Reading an antibody interface on an IMPACT family protein

Our starting design is an antibody Fv, a paired heavy and light variable domain, set against a helix and neighbouring strands of an IMPACT family protein from Peptoniphilus. All structures and binding changes here are computational predictions, and none has been confirmed by measurement.

Target sequence: MYNSILKNGKAEIEIKKSIFIGRAFFVKSEDEALEILKNIKELERSATHNCHAYIIGEDGLTQRYSDDGEPSGTAGIPMLEVLKKEEMKNVLVIVTRYF

Starting design: VH: EVQLVESGGGLVQPGGSLRLSCAASGFDFDFPLSNWVRQAPGKGLEWVANILKSGTLSYYVDSVRGRFTISRDNAKNSLYLQMNSLRAEDTAVYYCARTRRPKKGPPSLSFDYWGQGTLVTVSS VL: DIQMTQSPSTLSASVGDRVTITCRASQSIFRYLAWYQQKPRKAPKLLIYKASNLQSGVPSRFSGSGSGTEFTLTISSLQPDDFATYYCQQTLSFPYTFGGGTKVEIK

The two are predicted to dock like this:
């Protein structure tokens, strides 16, 4: 019926002078996603941006994203589009950028 | 200078409970990640649990999940481990270990600061 | 869980020797690898973070290298203070597993 992740994931890459840290979490509710996001934003509070996207529910009707100070539509929308293309549900992704 | 001091270890029977404490002293400091690590006599290090600074996101090694609870009190610069349903295999020196925030870039998530450890012995 | 395999488990060496300890991860951990030194009845001490960065106050004879799944700790010229047990640890994902340790003993 839909795809999701078996375990939380984390990756890091450096492009030019920026460090990007990607995280993915299995989440059952928007409250859980927002709580995780709060904790990650505190952990990475020195970052320039902590962008996110999530899709929750078997029907996928709860969808949210944020660019977190990146120019509008430059981070959160692409992240949400990846989740939609992969038919992912109950997933929160966070991309942290250190400039 | 940062100093971490554990307390609350001791001898306890199987099925018993203990509460470990770790107090940080020195200058006001930022520990984005705080951990408990244990070492059974003559054995290696085992990561047990951690908690992020906000206090709501915590993780445990499978062998203690459901029996141990980590918590922190940021106002007191203190870390706690509530240990219930103790078993002989929980016998170890328990260290608190913490990550400091660097001046620049992401936290390394390695453990910069360690306490001296407190011994927990679970024996009939 | 990410398994960390450390070798050798025990190493006999003399003062002045070059010592190399290896650590292998069961999957890529990028550079999320730390090295610790522990002496008997003492707490571990951080030596290397993010695979190759020397912690402040650690002598320059210590160095770390590697990325992905293979990592090494090198002591370029072993000193009397370096007889200890060494642990690697991955810090990519929970649980933050340690290697089994390498005891460096006097020959």
């Amino acid at each position: 019926m839909y795809n999701s992740i078996l375990k939380n994931g984390k990756a890091e890459i450096e492009i030019k002078k920026s460090i990007f840290i990607g995280r993915a979490f299995f989440v059952k509710s928007e409250d859980e996603a927002l709580e995780i996001l709060k904790n990650i934003k505190e952990l990475e509070r020195s970052a320039t941006h902590n962008c996110h996207a999530y899709i929750i529910g078997e029907d996928g009707l709860t969808q949210r994203y944020s660019d977190d100070g990146e120019p509008s539509g430059t981070a959160g929308i692409p992240m949400l589009e990846v989740l939609k293309k992969e038919e992912m549900k109950n997933v929160l992704v966070i991309v942290t950028r250190y400039f | 200078e940062v100093q971490l001091v554990e307390s609350g270890g001791g001898l306890v029977q199987p099925g018993g409970s203990l509460r470990l404490s770790c107090a940080a002293s020195g200058f006001d400091f930022d520990f984005p990640l705080s951990n408990w690590v244990r070492q059974a006599p003559g054995k290696g290090l085992e990561w047990v649990a951690n908690i992020l600074k906000s206090g709501t996101l915590s993780y445990y090694v499978d062998s203690v999940r459901g029996r141990f609870t980590i918590s922190r009190d940021n106002a007191k610069n203190s870390l706690y481990l509530q240990m219930n349903s103790l078993r002989a295999e929980d016998t170890a020196v328990y260290y608190c270990a913490r990550t400091r925030r660097p001046k620049k870039g992401p936290p390394s998530l390695s453990f910069d600061y360690w306490g001296q450890g407190t011994l927990v012995t679970v024996s009939s | 869980d990410i398994q960390m395999t450390q070798s050798p488990s025990t190493l006999s060496a003399s003062v002045g020797d070059r010592v190399t300890i290896t650590c292998r991860a069961s999957q890529s951990i990028f550079r999320y690898l730390a090295w610790y030194q522990q002496k008997p009845r003492k707490a571990p001490k951080l030596l290397i973070y993010k695979a190759s960065n020397l912690q402040s106050g650690v002598p320059s004879r210590f160095s770390g290298s590697g990325s992905g799944t293979e990592f090494t700790l090198t002591i370029s010229s072993l000193q009397p203070d370096d007889f200890a047990t060494y642990y690697c640890q991955q810090t990519l994902s929970f649980p933050y597993t340690f290697g089994g340790g390498t005891k460096v003993e006097i020959k």

Numbering runs sequentially along each chain. Heavy CDR-H2 lies along the target helix at Glu35, Asn39 and Glu42. CDR-H3 reaches the end of that helix and, through heavy Pro106, the target's strand residues Ile21 and Tyr98. The light chain covers the target strand from Lys10 to Glu12. Each design is made from the best so far, the incumbent, and compared with it.

How does light Y32G change binding to the target?

Prediction: It erodes binding severely. Light Tyr32, in CDR-L1, packs against target Lys10 and Glu12 and hydrogen bonds to Glu12. Glycine has no side chain for either job, which may be why this design finds no reliable binding position.

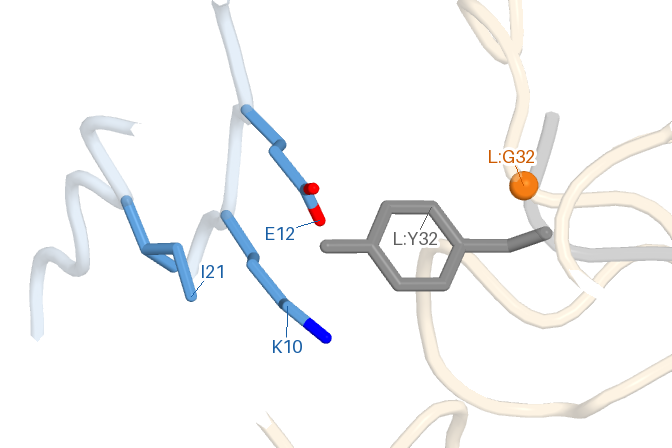
Light Y32G near target Lys10, Glu12 and Ile21, with the old side chain gray, the new one orange and target residues blue. Throughout, dashed lines are the polar contacts of just the one model drawn; the description keeps to bonds found in a majority of the models.

Is heavy P32F/T56L/G105T a stronger or weaker binder than the incumbent?

Prediction: Much weaker, with no dependable pose. Heavy Thr56 hydrogen bonds to target Glu35 and Asn39, which leucine's side chain cannot do. Heavy Pro32 and Gly105 only graze target Leu43 and Tyr98 but may shape their loops. We cannot separate the three effects.

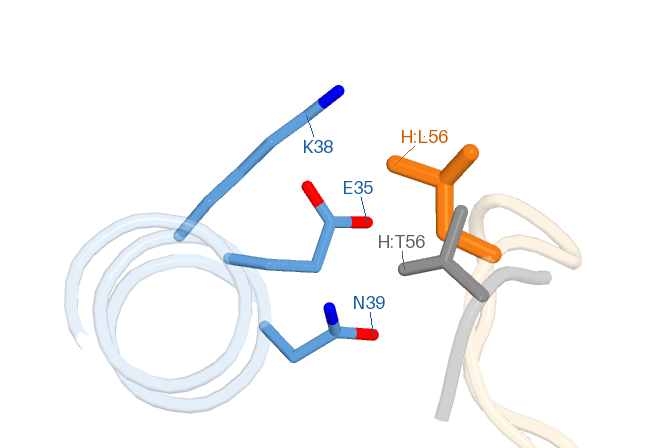
Heavy T56L, laid onto the earlier pose, near target Glu35, Lys38 and Asn39.

What is the binding outcome of heavy R101P?

Prediction: A large reduction. Heavy Arg101, in CDR-H3, forms a salt bridge with target Glu42, hydrogen bonds to the backbone of Glu42 and Leu43, and packs against Arg45. Proline offers neither charge nor hydrogen bond donors, and the complex becomes uncertain.

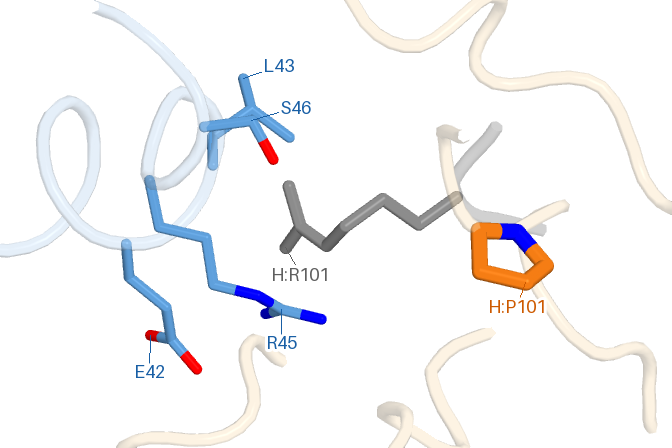
Heavy R101P near target Glu42, Leu43 and Arg45.

Would we regret ordering heavy L57M/Y59I/L109V?

Prediction: Probably; binding gets far worse. Heavy Leu57 rests on target Asn39, while heavy Tyr59 brushes target Asn8 and Phe25, and heavy Leu109 brushes target Lys10 and Leu43. No trustworthy pose emerges, and such modest contacts do not explain the size of the loss.

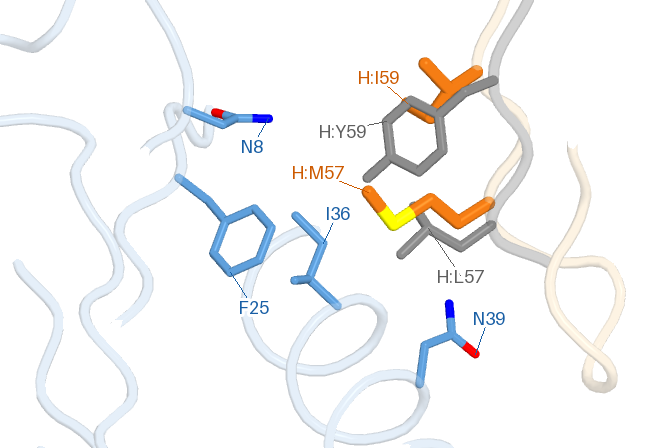
Heavy L57M/Y59I near target Asn8, Phe25, Ile36 and Asn39.

What does light Y32N do to binding?

Prediction: It weakens it greatly, leaving the antibody's placement in doubt. Asparagine can hydrogen bond, but it is shorter than tyrosine and probably cannot reproduce the ring's fit against target Lys10 and Glu12.

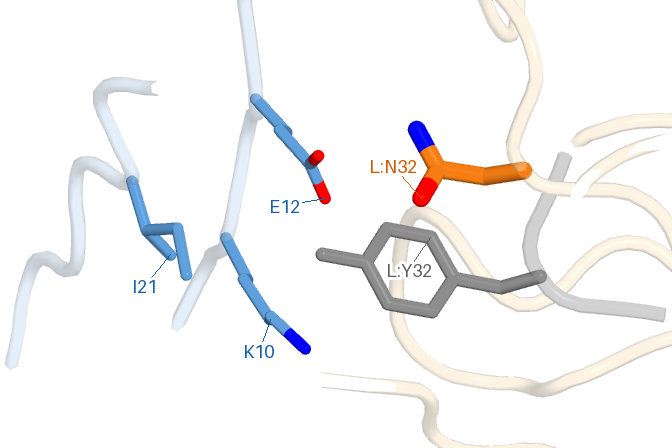
Light Y32N near target Lys10, Glu12 and Ile21.

Does heavy D30S bind more or less strongly than the incumbent?

Prediction: Far less strongly, with no settled pose. Heavy Asp30, in CDR-H1, pairs with target Arg45 but also sits near the like-charged Glu42. Serine removes both attraction and repulsion, so the salt bridge appears to matter more.

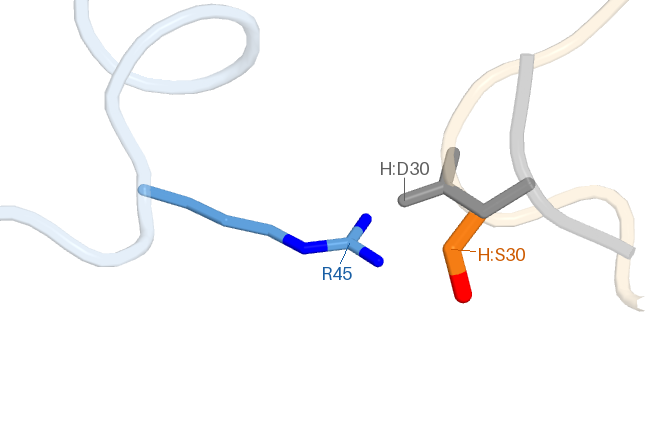
Heavy D30S, laid onto the earlier pose, near target Arg45.

What follows for binding from light L92R?

Prediction: A steep drop. Light Leu92, in CDR-L3, packs against target Lys10. Arginine would bring a positive charge next to that lysine, a plausible reason why no convincing complex forms.

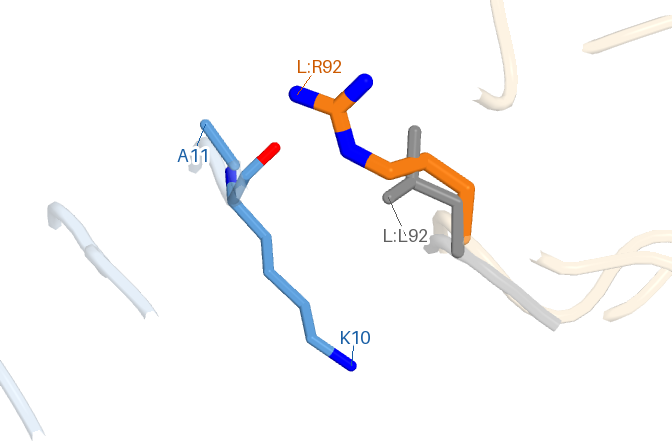
Light L92R, laid onto the earlier pose, near target Lys10 and Ala11.

Would heavy L52H be an order to regret?

Prediction: No, it improves binding. Histidine packs against target Asn39 as leucine did, and its flat, polar ring may suit that amide better. The visible gains lie elsewhere: heavy Leu33 meets target Leu43, light Asp1 pairs with target Lys7, and light Thr91 gains a backbone hydrogen bond with target Lys10. This design becomes the incumbent.

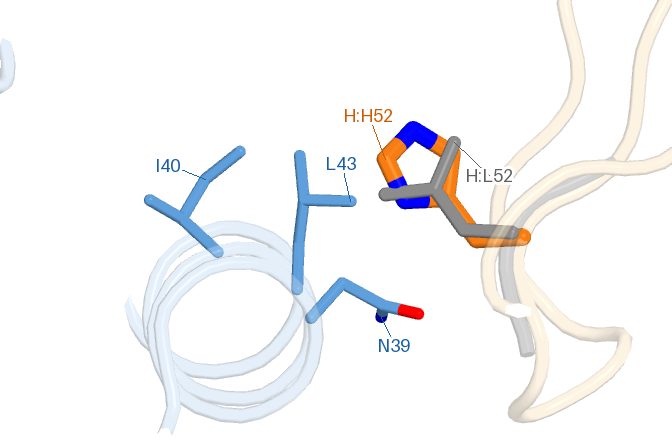
Heavy L52H near target Asn39, Ile40 and Leu43.

How does light L92W affect binding?

Prediction: It leaves binding about as is. Tryptophan keeps a backbone hydrogen bond with target Lys10 and extends the packing to Ala11 and Glu12. However, light Phe30 leaves target Ala11, light Tyr32 leaves target Lys10, and light Asp1 loses its salt bridge. Gains and losses seem to cancel, and the incumbent stays.

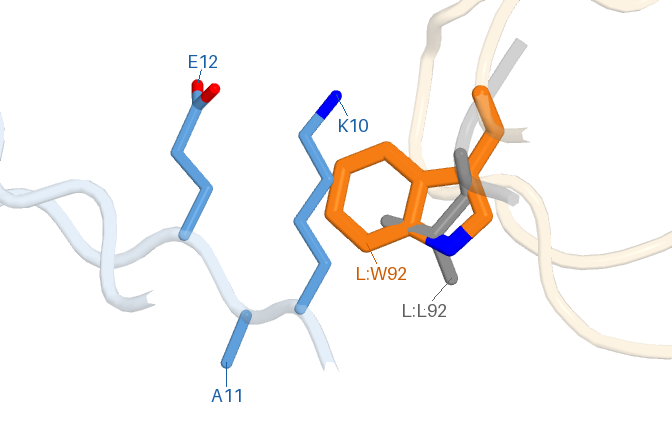
Light L92W near target Lys10, Ala11 and Glu12.

Is heavy P106D stronger or weaker than the incumbent?

Prediction: Much weaker, and its position is unresolved. Heavy Pro106 lies on target Ile21 and Tyr98, a largely nonpolar patch. Aspartate would put a charge there and give up proline's rigidity, and either could be costly.

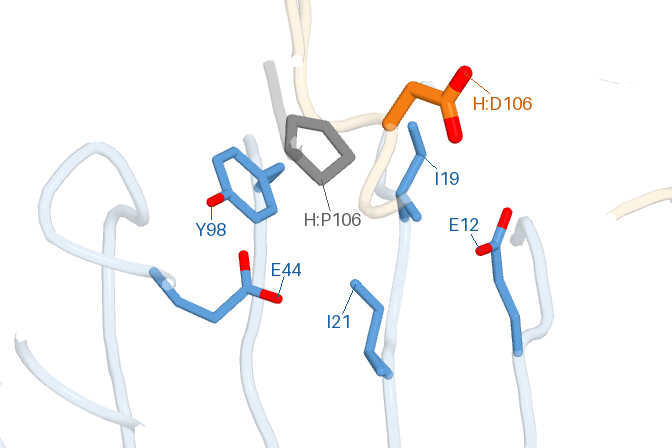
Heavy P106D, laid onto the earlier pose, near target Ile19, Ile21, Glu44 and Tyr98.

What is the outcome for binding of heavy R101V?

Prediction: A large reduction. Valine only skims target Leu43 and Arg45, without arginine's salt bridge or hydrogen bonds. The antibody shifts, losing the contacts of heavy Thr56 with target Asn39, heavy Pro106 with target Ile21, and light Asp1 with target Lys7. Taken with the proline result, this suggests that arginine anchors the pose.

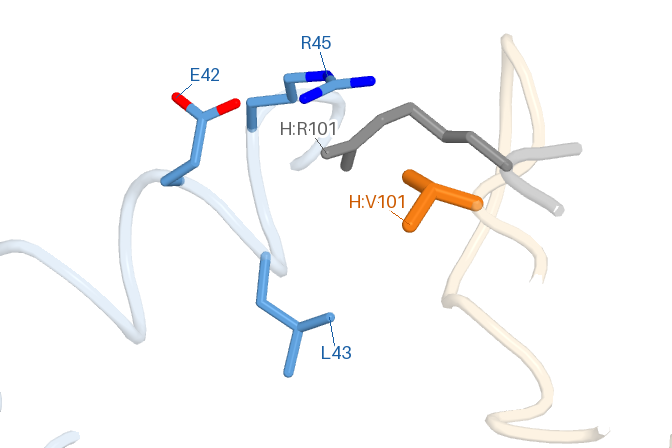
Heavy R101V near target Glu42, Leu43 and Arg45.

Would we regret ordering heavy T56E/P106F with light K50Y?

Prediction: Probably; binding is far worse, with no credible pose. Heavy Glu56 would face target Glu35 with a like charge, phenylalanine may crowd the patch under heavy Pro106, and light Lys50 gives up its salt bridge with target Glu12. Any of these could contribute.

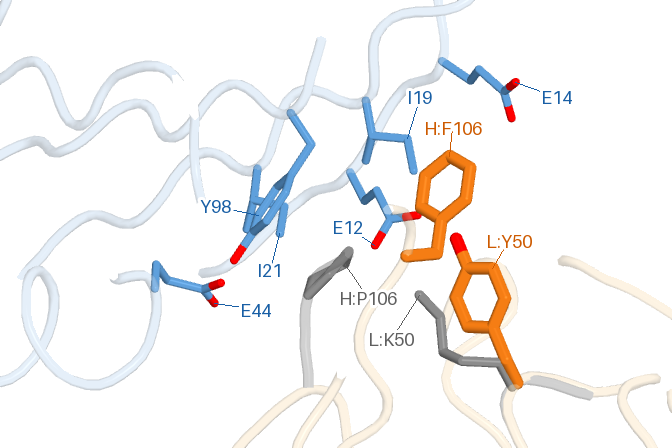
Heavy P106F and light K50Y, laid onto the earlier pose, near target Glu12, Ile21 and Tyr98.

How does light Y32N change binding now that heavy His52 is present?

Prediction: It again erodes binding sharply, and the placement is unreliable. Light Tyr32 still packs against target Lys10 and Glu12 in this incumbent and hydrogen bonds to Glu12. Asparagine apparently cannot stand in for it here either.

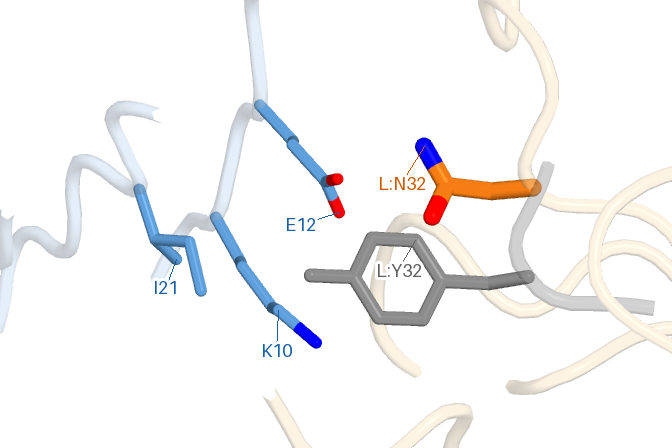
Light Y32N in the heavy His52 design, near target Lys10, Glu12 and Ile21.

Does heavy P32R/G105I/P106G make a stronger or weaker binder?

Prediction: A far weaker one, without a well-defined complex. Heavy Pro32 now packs against target Leu43, heavy Gly105 skirts target Ser46 and Tyr98, and heavy Pro106 covers target Ile21 and Tyr98. The mutations remove nonpolar rings and probably reshape two loops, so no single one can be blamed.

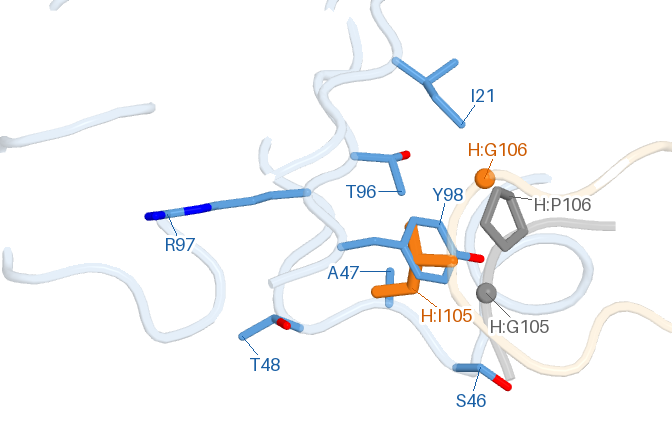
Heavy G105I/P106G, laid onto the earlier pose, near target Ile21, Ser46 and Tyr98.

What is the binding outcome of heavy S54R?

Prediction: An improvement. Serine's hydrogen bond to target Asn39 gives way to a salt bridge with Glu35 and packing along Lys38, Asn39 and Glu42. That reach seems to outweigh both the nearby positive charge of Lys38 and the lost backbone hydrogen bond between light Leu92 and target Lys10. This is the new incumbent.

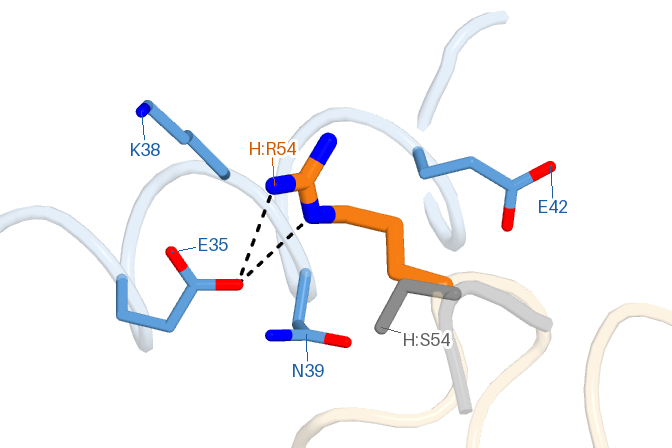
Heavy S54R near target Glu35, Lys38, Asn39 and Glu42.

Would we regret ordering light L92W on this incumbent?

Prediction: Not really; binding is about unchanged. Tryptophan restores the backbone hydrogen bond and spreads over target Lys10, Ala11 and Glu12, but light Phe30 and Tyr32 again lose packing. Heavy His52 takes over from heavy Pro32 on target Leu43. It looks like an even trade, and the mutation is not kept.

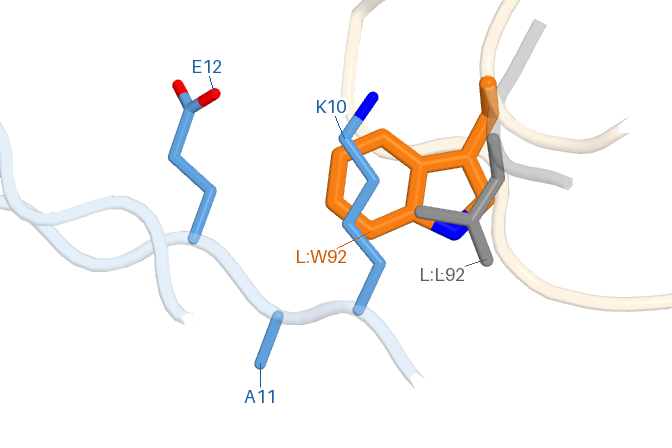
Light L92W in the heavy Arg54 design, near target Lys10, Ala11 and Glu12.

How does heavy H52F with light L92W/P95L change binding?

Prediction: It boosts binding. Heavy Phe52 packs against target Leu43 as well as Asn39, and light Trp92 covers target Lys10 through Glu12. Light Leu95 makes no lasting contact, but its neighbour Phe94 now settles on target Arg23, Ile40 and Leu43. Meanwhile heavy Pro32 and Pro107 leave target Leu43, and light Phe30 leaves target Ala11. Better aromatic cover of the helix may explain the gain, though no mutation can be credited alone. All three enter the incumbent.

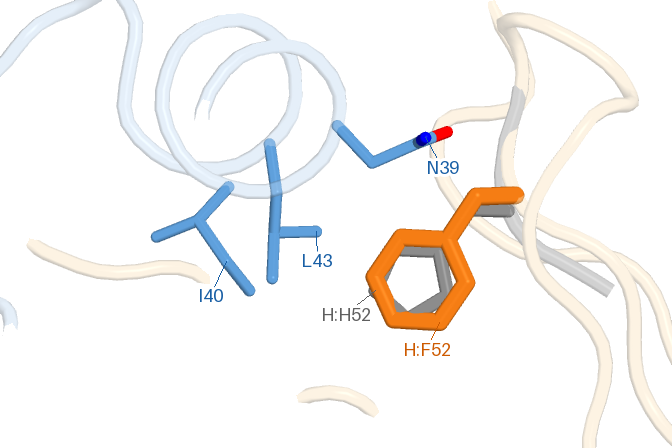
Heavy H52F near target Asn39, Ile40 and Leu43.

Is light Y32G stronger or weaker than this incumbent?

Prediction: Neither, about on par. Glycine loses tyrosine's hydrogen bond and packing with target Glu12, while heavy Pro107 returns to target Leu43. The same mutation was very damaging in the starting design; perhaps light Trp92 now covers the strand well enough to compensate. The incumbent keeps its tyrosine.

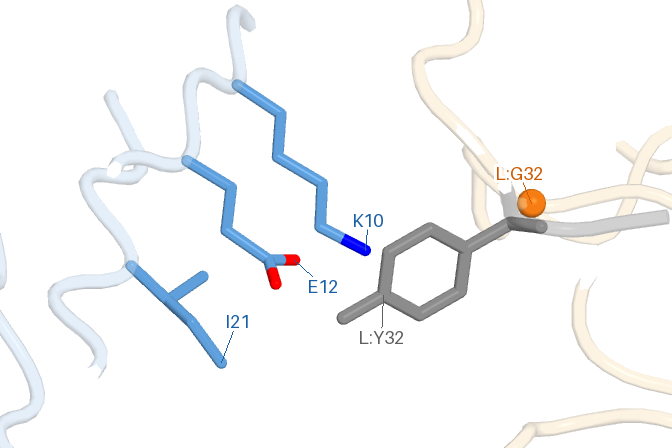
Light Y32G in the light Trp92 design, near target Lys10, Glu12 and Ile21.

The best design overall carries heavy L52F/S54R and light L92W/P95L. It is predicted to bind far better than the start, and its interface is modelled with confidence.

Final design: VH: EVQLVESGGGLVQPGGSLRLSCAASGFDFDFPLSNWVRQAPGKGLEWVANIFKRGTLSYYVDSVRGRFTISRDNAKNSLYLQMNSLRAEDTAVYYCARTRRPKKGPPSLSFDYWGQGTLVTVSS VL: DIQMTQSPSTLSASVGDRVTITCRASQSIFRYLAWYQQKPRKAPKLLIYKASNLQSGVPSRFSGSGSGTEFTLTISSLQPDDFATYYCQQTWSFLYTFGGGTKVEIK

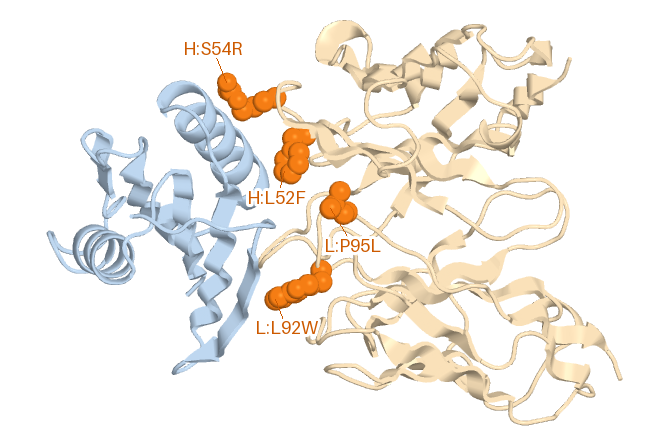
The final complex, with the target pale blue, the binder pale orange and side chains that differ from the start as orange spheres.

So what does this target want? Along its helix, the predictions favor long, positive side chains: heavy Arg54 for target Glu35, and heavy Arg101 for target Glu42 and the nearby backbone. They favor an acidic heavy Asp30 opposite target Arg45 and a ring at heavy 52 against target Asn39. The best design also covers target Leu43 with heavy Phe52 and light Phe94. Heavy Lys53 pairs with target Glu42 and heavy Thr56 hydrogen bonds to target Glu35 and Asn39, though neither is tested alone.

On the strands, the predictions favor compact, nonpolar heavy Pro106 over target Ile21 and Tyr98, and uncharged bulk at light 92 against target Lys10. Light Tyr32 is worth keeping, although it seems dispensable in the best design. They argue against a positive charge at light 92, an acid at heavy 106, and stripping the charge from heavy 30 or 101.